# A two-helix minibinder against a Bacteroidales sigma-24 subunit

The binder covered a largely helical surface, with adjoining loops, on an ECF-subfamily RNA polymerase sigma-24 subunit from Bacteroidales, possibly represented here by one domain. All structures and binding changes came from computational prediction, and none was measured.

Target sequence: MQDTERSELYLISHGNEMAFDGFMERYSAKIFYHIFGILGDYELSEELSSDVFLEVWQHRKELPKIGNILGWINTIAFNKAVSALRKKRKKQNISLEEVPDFYFPELKSPIDGIISEEECRKLNKAIDALPPRCKHIFFLAKIEEMSYDEISQLLQISKATVNYHISFALSVLREKLRKAM

Starting binder, 67 residues: NIEELKKKLKEVKEELKEFKKEFEEEYKKTKSREKRRKLIINFYPERYFYALAIILLELKISIEEEQ

Predicted starting complex, target first:
């Protein structure tokens, strides 16, 4: 599997469009899903997903040298999504923060008997109240299920810093849950 | 109590794993832009709910372990 992936990257780096089509098919759903999770805007997410793959193609000669392809693509996707979100806030005449607001959909539960809607609303409200940088890192780790290594690479911060923010977030959320019990 | 919470956590994680796999397979099979849009819009709220459930269970386990 990894050897096949390496061969694909080599072919793409030499301009093989069929290999690139295969690459796009492999990653397209994941990239779109991640961008949509940040923006909540289907049309813009389609546009940015296309822009991500265009950038990959434009830098194709570097692909064989990249050790973590998924991390690299996620960085491109994240940067484009954050940039789009900041432009959206500026048009709305809202003061810009360093950390973007993520899309938080209204909840409807298909999992009866495990988690109540009330518990989910309270948890969601507590997460939303986290300090912006902490909320952002927590969201990437716990909602988007990114590894600490991926988050460290994406945000260009140490793994120790990632761990600090997640531990802090969990501590705050745990205390709020304990009081509600 | 802790063992019951851990069992539920494992079950929810497995359900999320299968839900994501199902989505990825349907997304790959679907070439229609409109159908892909419906898949994403329906997928993300449920996926987010799974994530909240996992966080809540992990917090409850953490509280029990401190006793």
């Amino acid at each position: 599997m990894q050897d096949t992936e390496r061969s694909e990257l080599y072919l793409i780096s030499h301009g093989n469009e069929m290999a690139f089509d295969g690459f796009m098919e492999r990653y397209s759903a994941k990239i779109f899903y991640h961008i949509f999770g940040i923006l909540g805007d289907y049309e813009l997410s389609e546009e940015l997903s296309s822009d991500v793959f265009l950038e990959v193609w434009q830098h194709r000669k570097e692909l064989p040298k990249i050790g973590n392809i998924l991390g690299w693509i996620n960085t491109i996707a994240f940067n484009k999504a954050v940039s789009a979100l900041r432009k959206k806030r500026k048009k709305q005449n809202i003061s810009l923060e360093e950390v973007p607001d993520f899309y938080f959909p209204e909840l409807k539960s298909p999992i009866d008997g495990i988690i109540s809607e009330e518990e989910c609303r309270k948890l969601n409200k507590a997460i939303d109240a986290l300090p912006p940088r902490c909320k952002h890192i927590f969201f990437l780790a716990k909602i988007e299920e990114m590894s600490y290594d991926e988050i460290s690479q994406l945000l260009q911060i140490s793994k120790a810093t990632v761990n600090y923010h997640i531990s802090f977030a969990l501590s705050v959320l745990r205390e709020k849950l304990r009081k509600a019990m | 109590n802790i063992e019951e919470l851990k069992k539920k956590l494992k079950e929810v994680k497995e359900e999320l794993k299968e839900f994501k796999k199902e989505f990825e397979e349907e997304y790959k099979k679907t070439k229609s832009r409109e159908k892909r849009r419906k898949l994403i819009i329906n997928f993300y709220p449920e996926r987010y709910f799974y994530a909240l459930a996992i966080i809540l269970l992990e917090l409850k386990i953490s509280i029990e372990e401190e006793q």

The binder's second helix supplied most contacts, running from target Y33 past a hydrophobic stretch around I115, L123 and I143 to R174 and R178. Each design was compared with the parent sequence, the best obtained until then. Below, replaced residues belong to the binder and their contact partners to the target.

## 1. K20→L, Y50→F, I55→A and I63→T

K20 formed a salt bridge with E145, while Y50 had no lasting partner. I55 rested against L123, F138 and K142, and I63 against R174, L177 and R178. Together, the replacements were predicted to be severely detrimental to binding. No reliable placement of the binder emerged. Shrinking both isoleucines plausibly removed hydrophobic support, although no single replacement could be blamed.

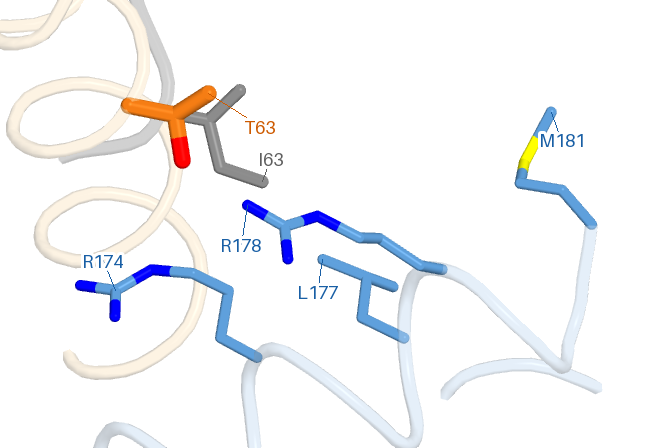
I63→T beside target R174, L177, R178 and M181, with the old side chain gray, the new one orange and target residues blue. Dashes in these pictures mark polar contacts in a single prediction; the text goes by what most predictions agree on, which may be fewer bonds.

## 2. L16→I

L16, in the first helix, only grazed E145. The design came out about level with the parent sequence in predicted binding. Isoleucine made no persistent contact, suggesting that this position contributed little directly.

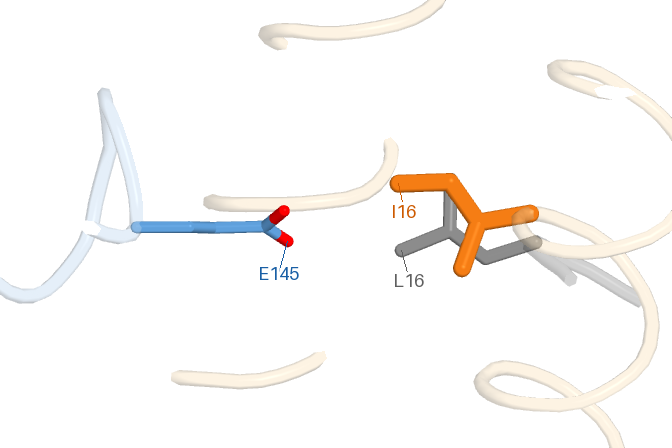
L16→I near target E145.

## 3. Y27→F, Y44→L, R47→E and L56→E

Y27 touched A29, Y44 lay against Y33, F36 and G37, and L56 met I115, E119 and L177. R47 hydrogen-bonded to Y33 and the I143 backbone and paired with E145. The design was classed as affinity-reducing in the prediction. F27 only brushed the target, L44 met Y33 and P105, E47 lost the arginine's partners, and E56 sat near the like-charged E119. Placing acids beside target glutamates probably contributed.

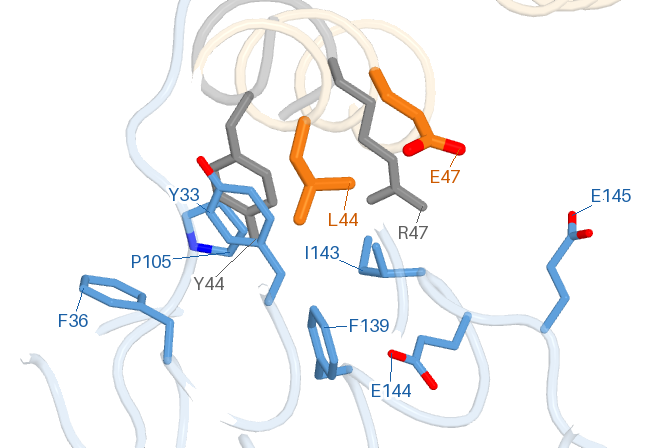
Y44→L and R47→E with target Y33, F36, P105, I143 and E145.

## 4. K20→P

The first-helix lysine K20 was paired with E145. Applied to the parent sequence, proline was computed to be essentially binding-neutral. It leaned on Y33, while binder F23 and E24 gained contacts. Either the salt bridge mattered little or these gains offset its loss and proline's usual cost to a helix.

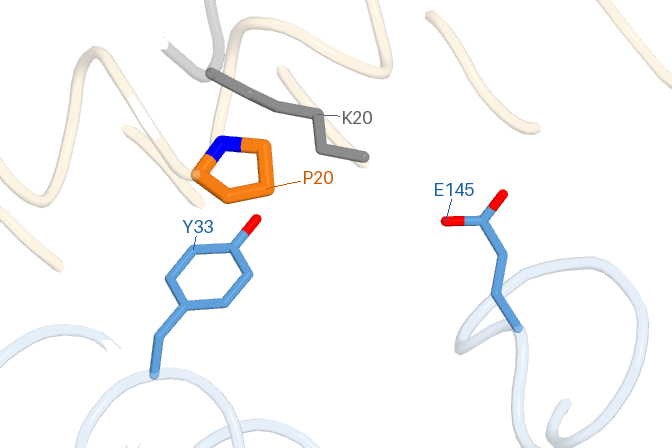
K20→P with target Y33 and E145.

## 5. F49→L

F49 nestled against L107, I111 and C120. Incorporating leucine was not expected to alter affinity appreciably. It kept L107 and I111 and exchanged C120 for P105, so this nonpolar patch apparently did not require an aromatic ring.

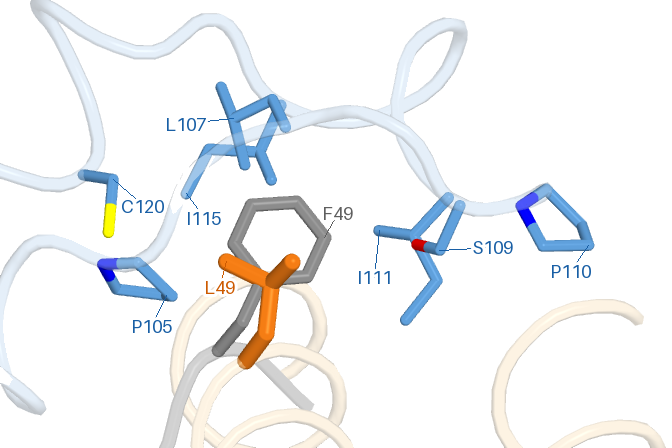
F49→L among target P105, L107, I111 and C120.

## 6. A51→M

A51, midway along the second helix, touched I143. The prediction was that methionine strengthened binding. It reached E145, and its long, flexible side chain probably covered surface that alanine could not. Other contacts shifted too: binder I63 gained M181, and binder E58 lost its salt bridge with K142. This design became the parent sequence.

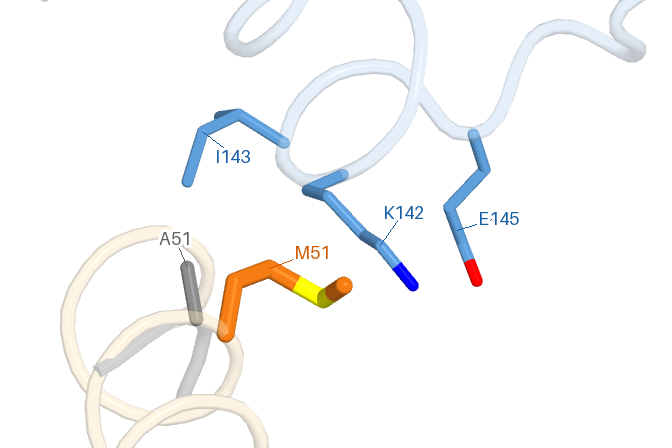
A51→M beside target K142, I143 and E145.

## 7. P45→K

P45 rested on P105 in a target loop. For predicted binding, lysine was about neutral. It spread across Y103, P105 and L107, but found no salt bridge, and the wider contact brought no evident benefit.

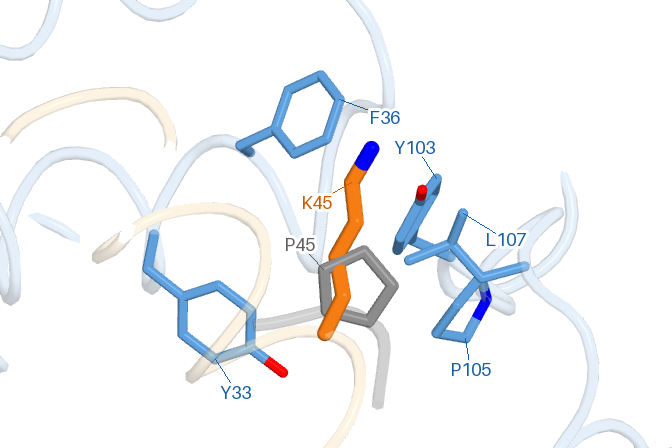
P45→K with target Y103, P105 and L107.

## 8. F43→L, L52→K, L56→I and E66→D

F43 contacted Y33, L52 met L123 and N124, L56 lay against I115, E119 and L177, and E66 paired with R178. The design fell behind the parent sequence in predicted binding. L43 lost contact, I56 traded L177 for L123, and D66 switched to R174. K52 hydrogen-bonded to N124, while binder Y48 lost that bond. A charge beside hydrophobic L123 may have been costly, but its effect was not isolated.

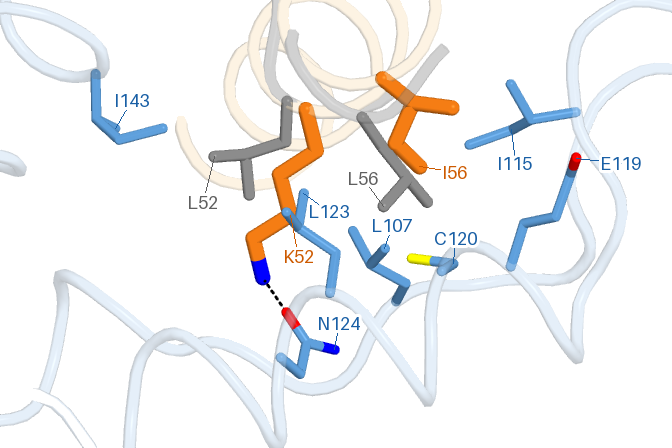
L52→K and L56→I with target I115, E119, L123 and N124.

## 9. E11→R, F49→L, A53→E and E64→V

E11 skimmed I114 and E64 skimmed M181. In this parent, F49 contacted F104, P105, L107, I111 and C120, while A53 touched I115. The computed classification was roughly affinity-neutral. R11 settled against I114, E53 added hydrogen bonds to S116, L49 retained only L107, and V64 had no partner. Gains and losses may have cancelled.

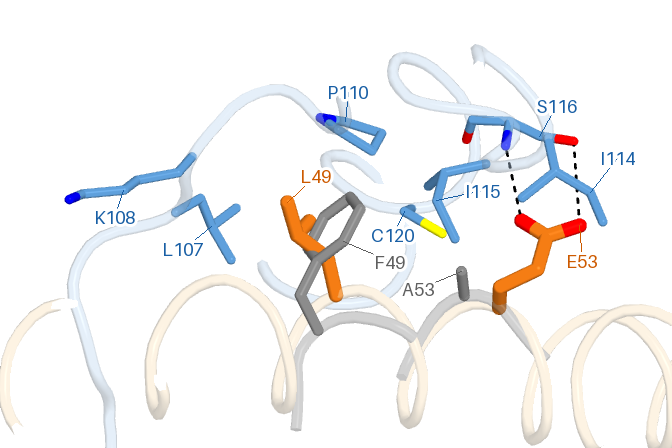
F49→L and A53→E with target L107, I115, S116 and C120.

## 10. R47→P

R47 hydrogen-bonded to the I143 backbone and formed a salt bridge with E145. Proline strongly disfavored binding in the prediction. It touched Y33 but made neither polar interaction, and binder K20 also lost E145. Their loss, perhaps with distortion of the second helix, was the likely cause.

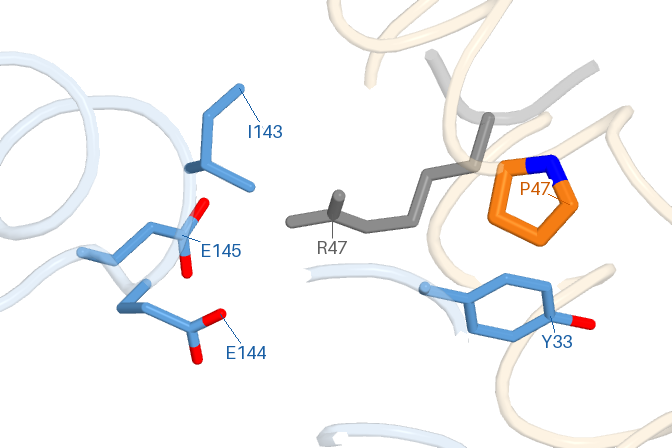
R47→P with target Y33, I143, E144 and E145.

## 11. Y44→E

Y44 lay against Y33 and G37. Glutamate was expected to leave affinity much as it was. It kept Y33 and formed a salt bridge with K30, but binder R47 lost its pairing with E145 and sat near the like-charged K30. One electrostatic gain seemed to be paid for elsewhere.

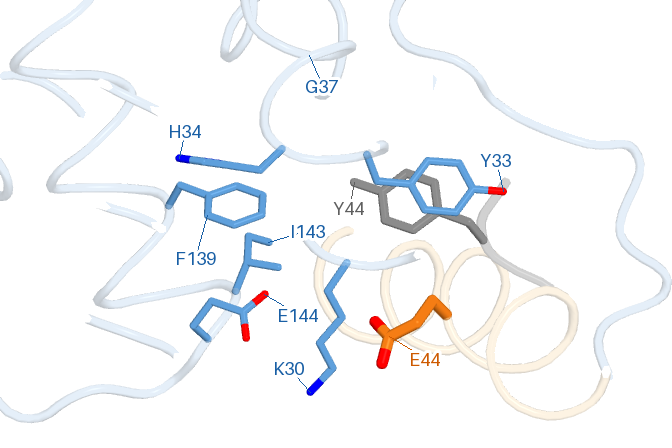
Y44→E with target K30, Y33 and G37.

## 12. F49→L, L52→I, A53→F and E66→D

F49 occupied the patch around L107, L52 met L123 and N124, A53 touched I115, and E66 paired with R178. The prediction left binding essentially unchanged. L49 retained only F104, but I52 and F53 both reached C120, and D66 paired with R174. Nonpolar contact was apparently redistributed at little cost.

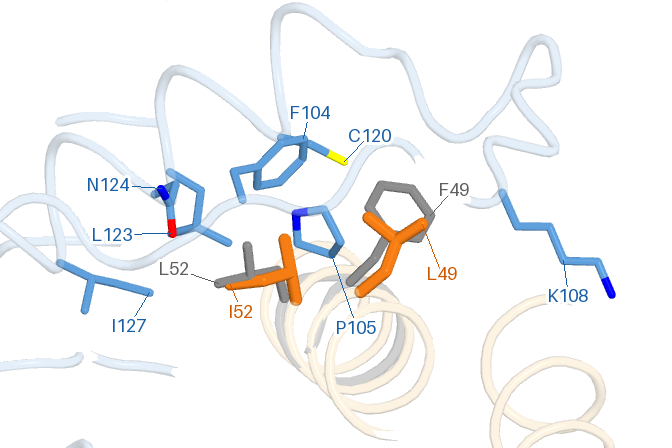
F49→L and L52→I with target F104, C120, L123 and N124.

## 13. P45→W, L52→S, E58→T and L59→I

P45 touched P105, L52 met L123 and N124, E58 grazed K142, and L59 rested on L173 and R174. The combination was predicted to be highly detrimental to binding. The binder shifted: W45 met Y33, S52 moved to L107 and K108, T58 lost contact, and I59 added L123 and L177. Added bulk at 45 and lost bulk at 52 may together have disturbed the fit.

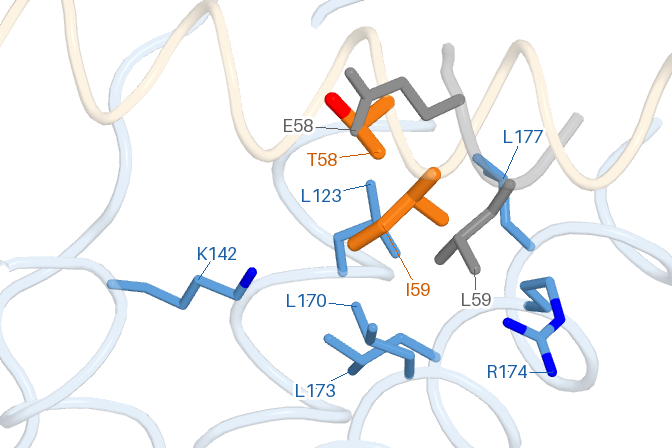
L59→I and E58→T with target L123, K142, L173, R174 and L177.

## 14. I40→A, Y44→E, Y48→L and L52→H

I40 contacted A29 and Y33, and Y44 met Y33 and G37. Y48 lay against Y103 and I143 and hydrogen-bonded to N124, while L52 touched L123 and N124. The design came out ahead of the parent sequence in predicted binding, and succeeded it.

A40 and L48 made only glancing contacts. E44 lay along A29, K30 and Y33 and paired with K30, despite the nearby negative E144. H52 took over the N124 hydrogen bond and fitted against F104 and L123, a dual role suited to a polar ring. Since Y44→E alone had been neutral, the gain probably depended on the other replacements or on the combination.

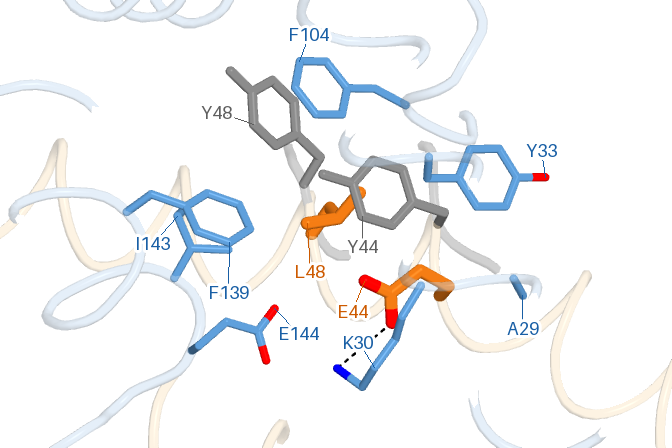
Y44→E and Y48→L with target A29, K30, Y33, I143 and E144.

## 15. E11→I

E11 had no regular partner in this parent. Isoleucine was classed as approximately affinity-neutral by the prediction. It reached I114, as arginine had earlier, suggesting that this first-helix contact was peripheral.

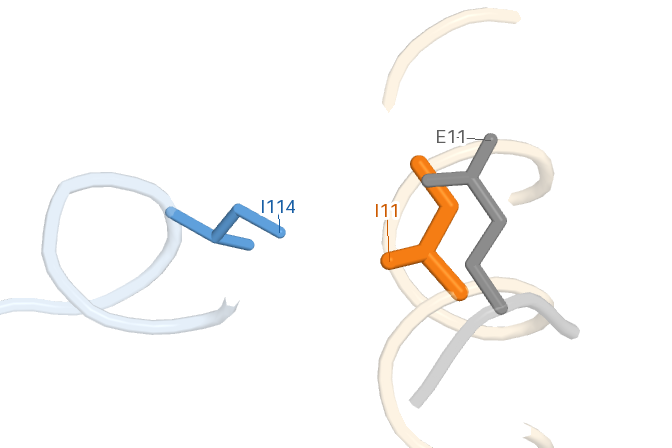
E11→I beside target I114.

## 16. E44→D

E44 lay along A29, K30 and Y33, paired with K30 and close to E144. Applied to the parent sequence, aspartate was computed to disfavor binding strongly. The salt bridge survived, but contact with A29 and Y33 vanished, and binder M51 lost I143. Glutamate's extra methylene probably provided reach that charge could not replace, since the tolerated tyrosine had also touched Y33.

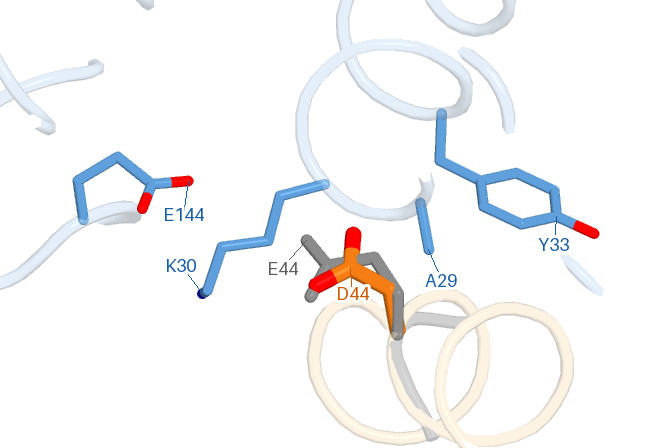
E44→D with target A29, K30, Y33 and E144.

## What the predictions favored

Design 14 was the best overall, carrying I40→A, Y44→E, Y48→L, A51→M and L52→H, with a confidently modelled interface and better predicted binding than the start.

Final sequence: NIEELKKKLKEVKEELKEFKKEFEEEYKKTKSREKRRKLAINFEPERLFYMHAIILLELKISIEEEQ

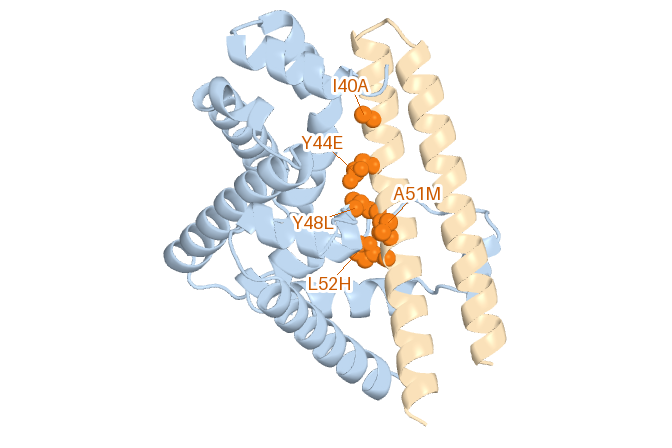
The final complex, with the target pale blue, the binder pale orange and side chains differing from the start shown as orange spheres.

The predictions favored an interface carried by the second helix. Binder position 44 called for a side chain long enough to reach target Y33, with glutamate also engaging K30. Arginine suited 47, beside the target's I143 backbone and acidic E144 and E145. Methionine outperformed alanine at 51, and histidine at 52 combined nonpolar contact with a hydrogen bond to target N124, though it was never tested alone.

Phenylalanine or leucine served at 49. Binder I55, L56, L59 and I63 covered the target's hydrophobic stretch, while binder K60 paired with target E119 and binder E66 with R174 and R178. Their individual contributions remained unresolved.

The predictions argued most clearly against proline at 47 and aspartate at 44. On the weaker evidence of combined replacements, they also discouraged acids at 47 and 56, lysine or serine at 52, and smaller side chains at 55 and 63.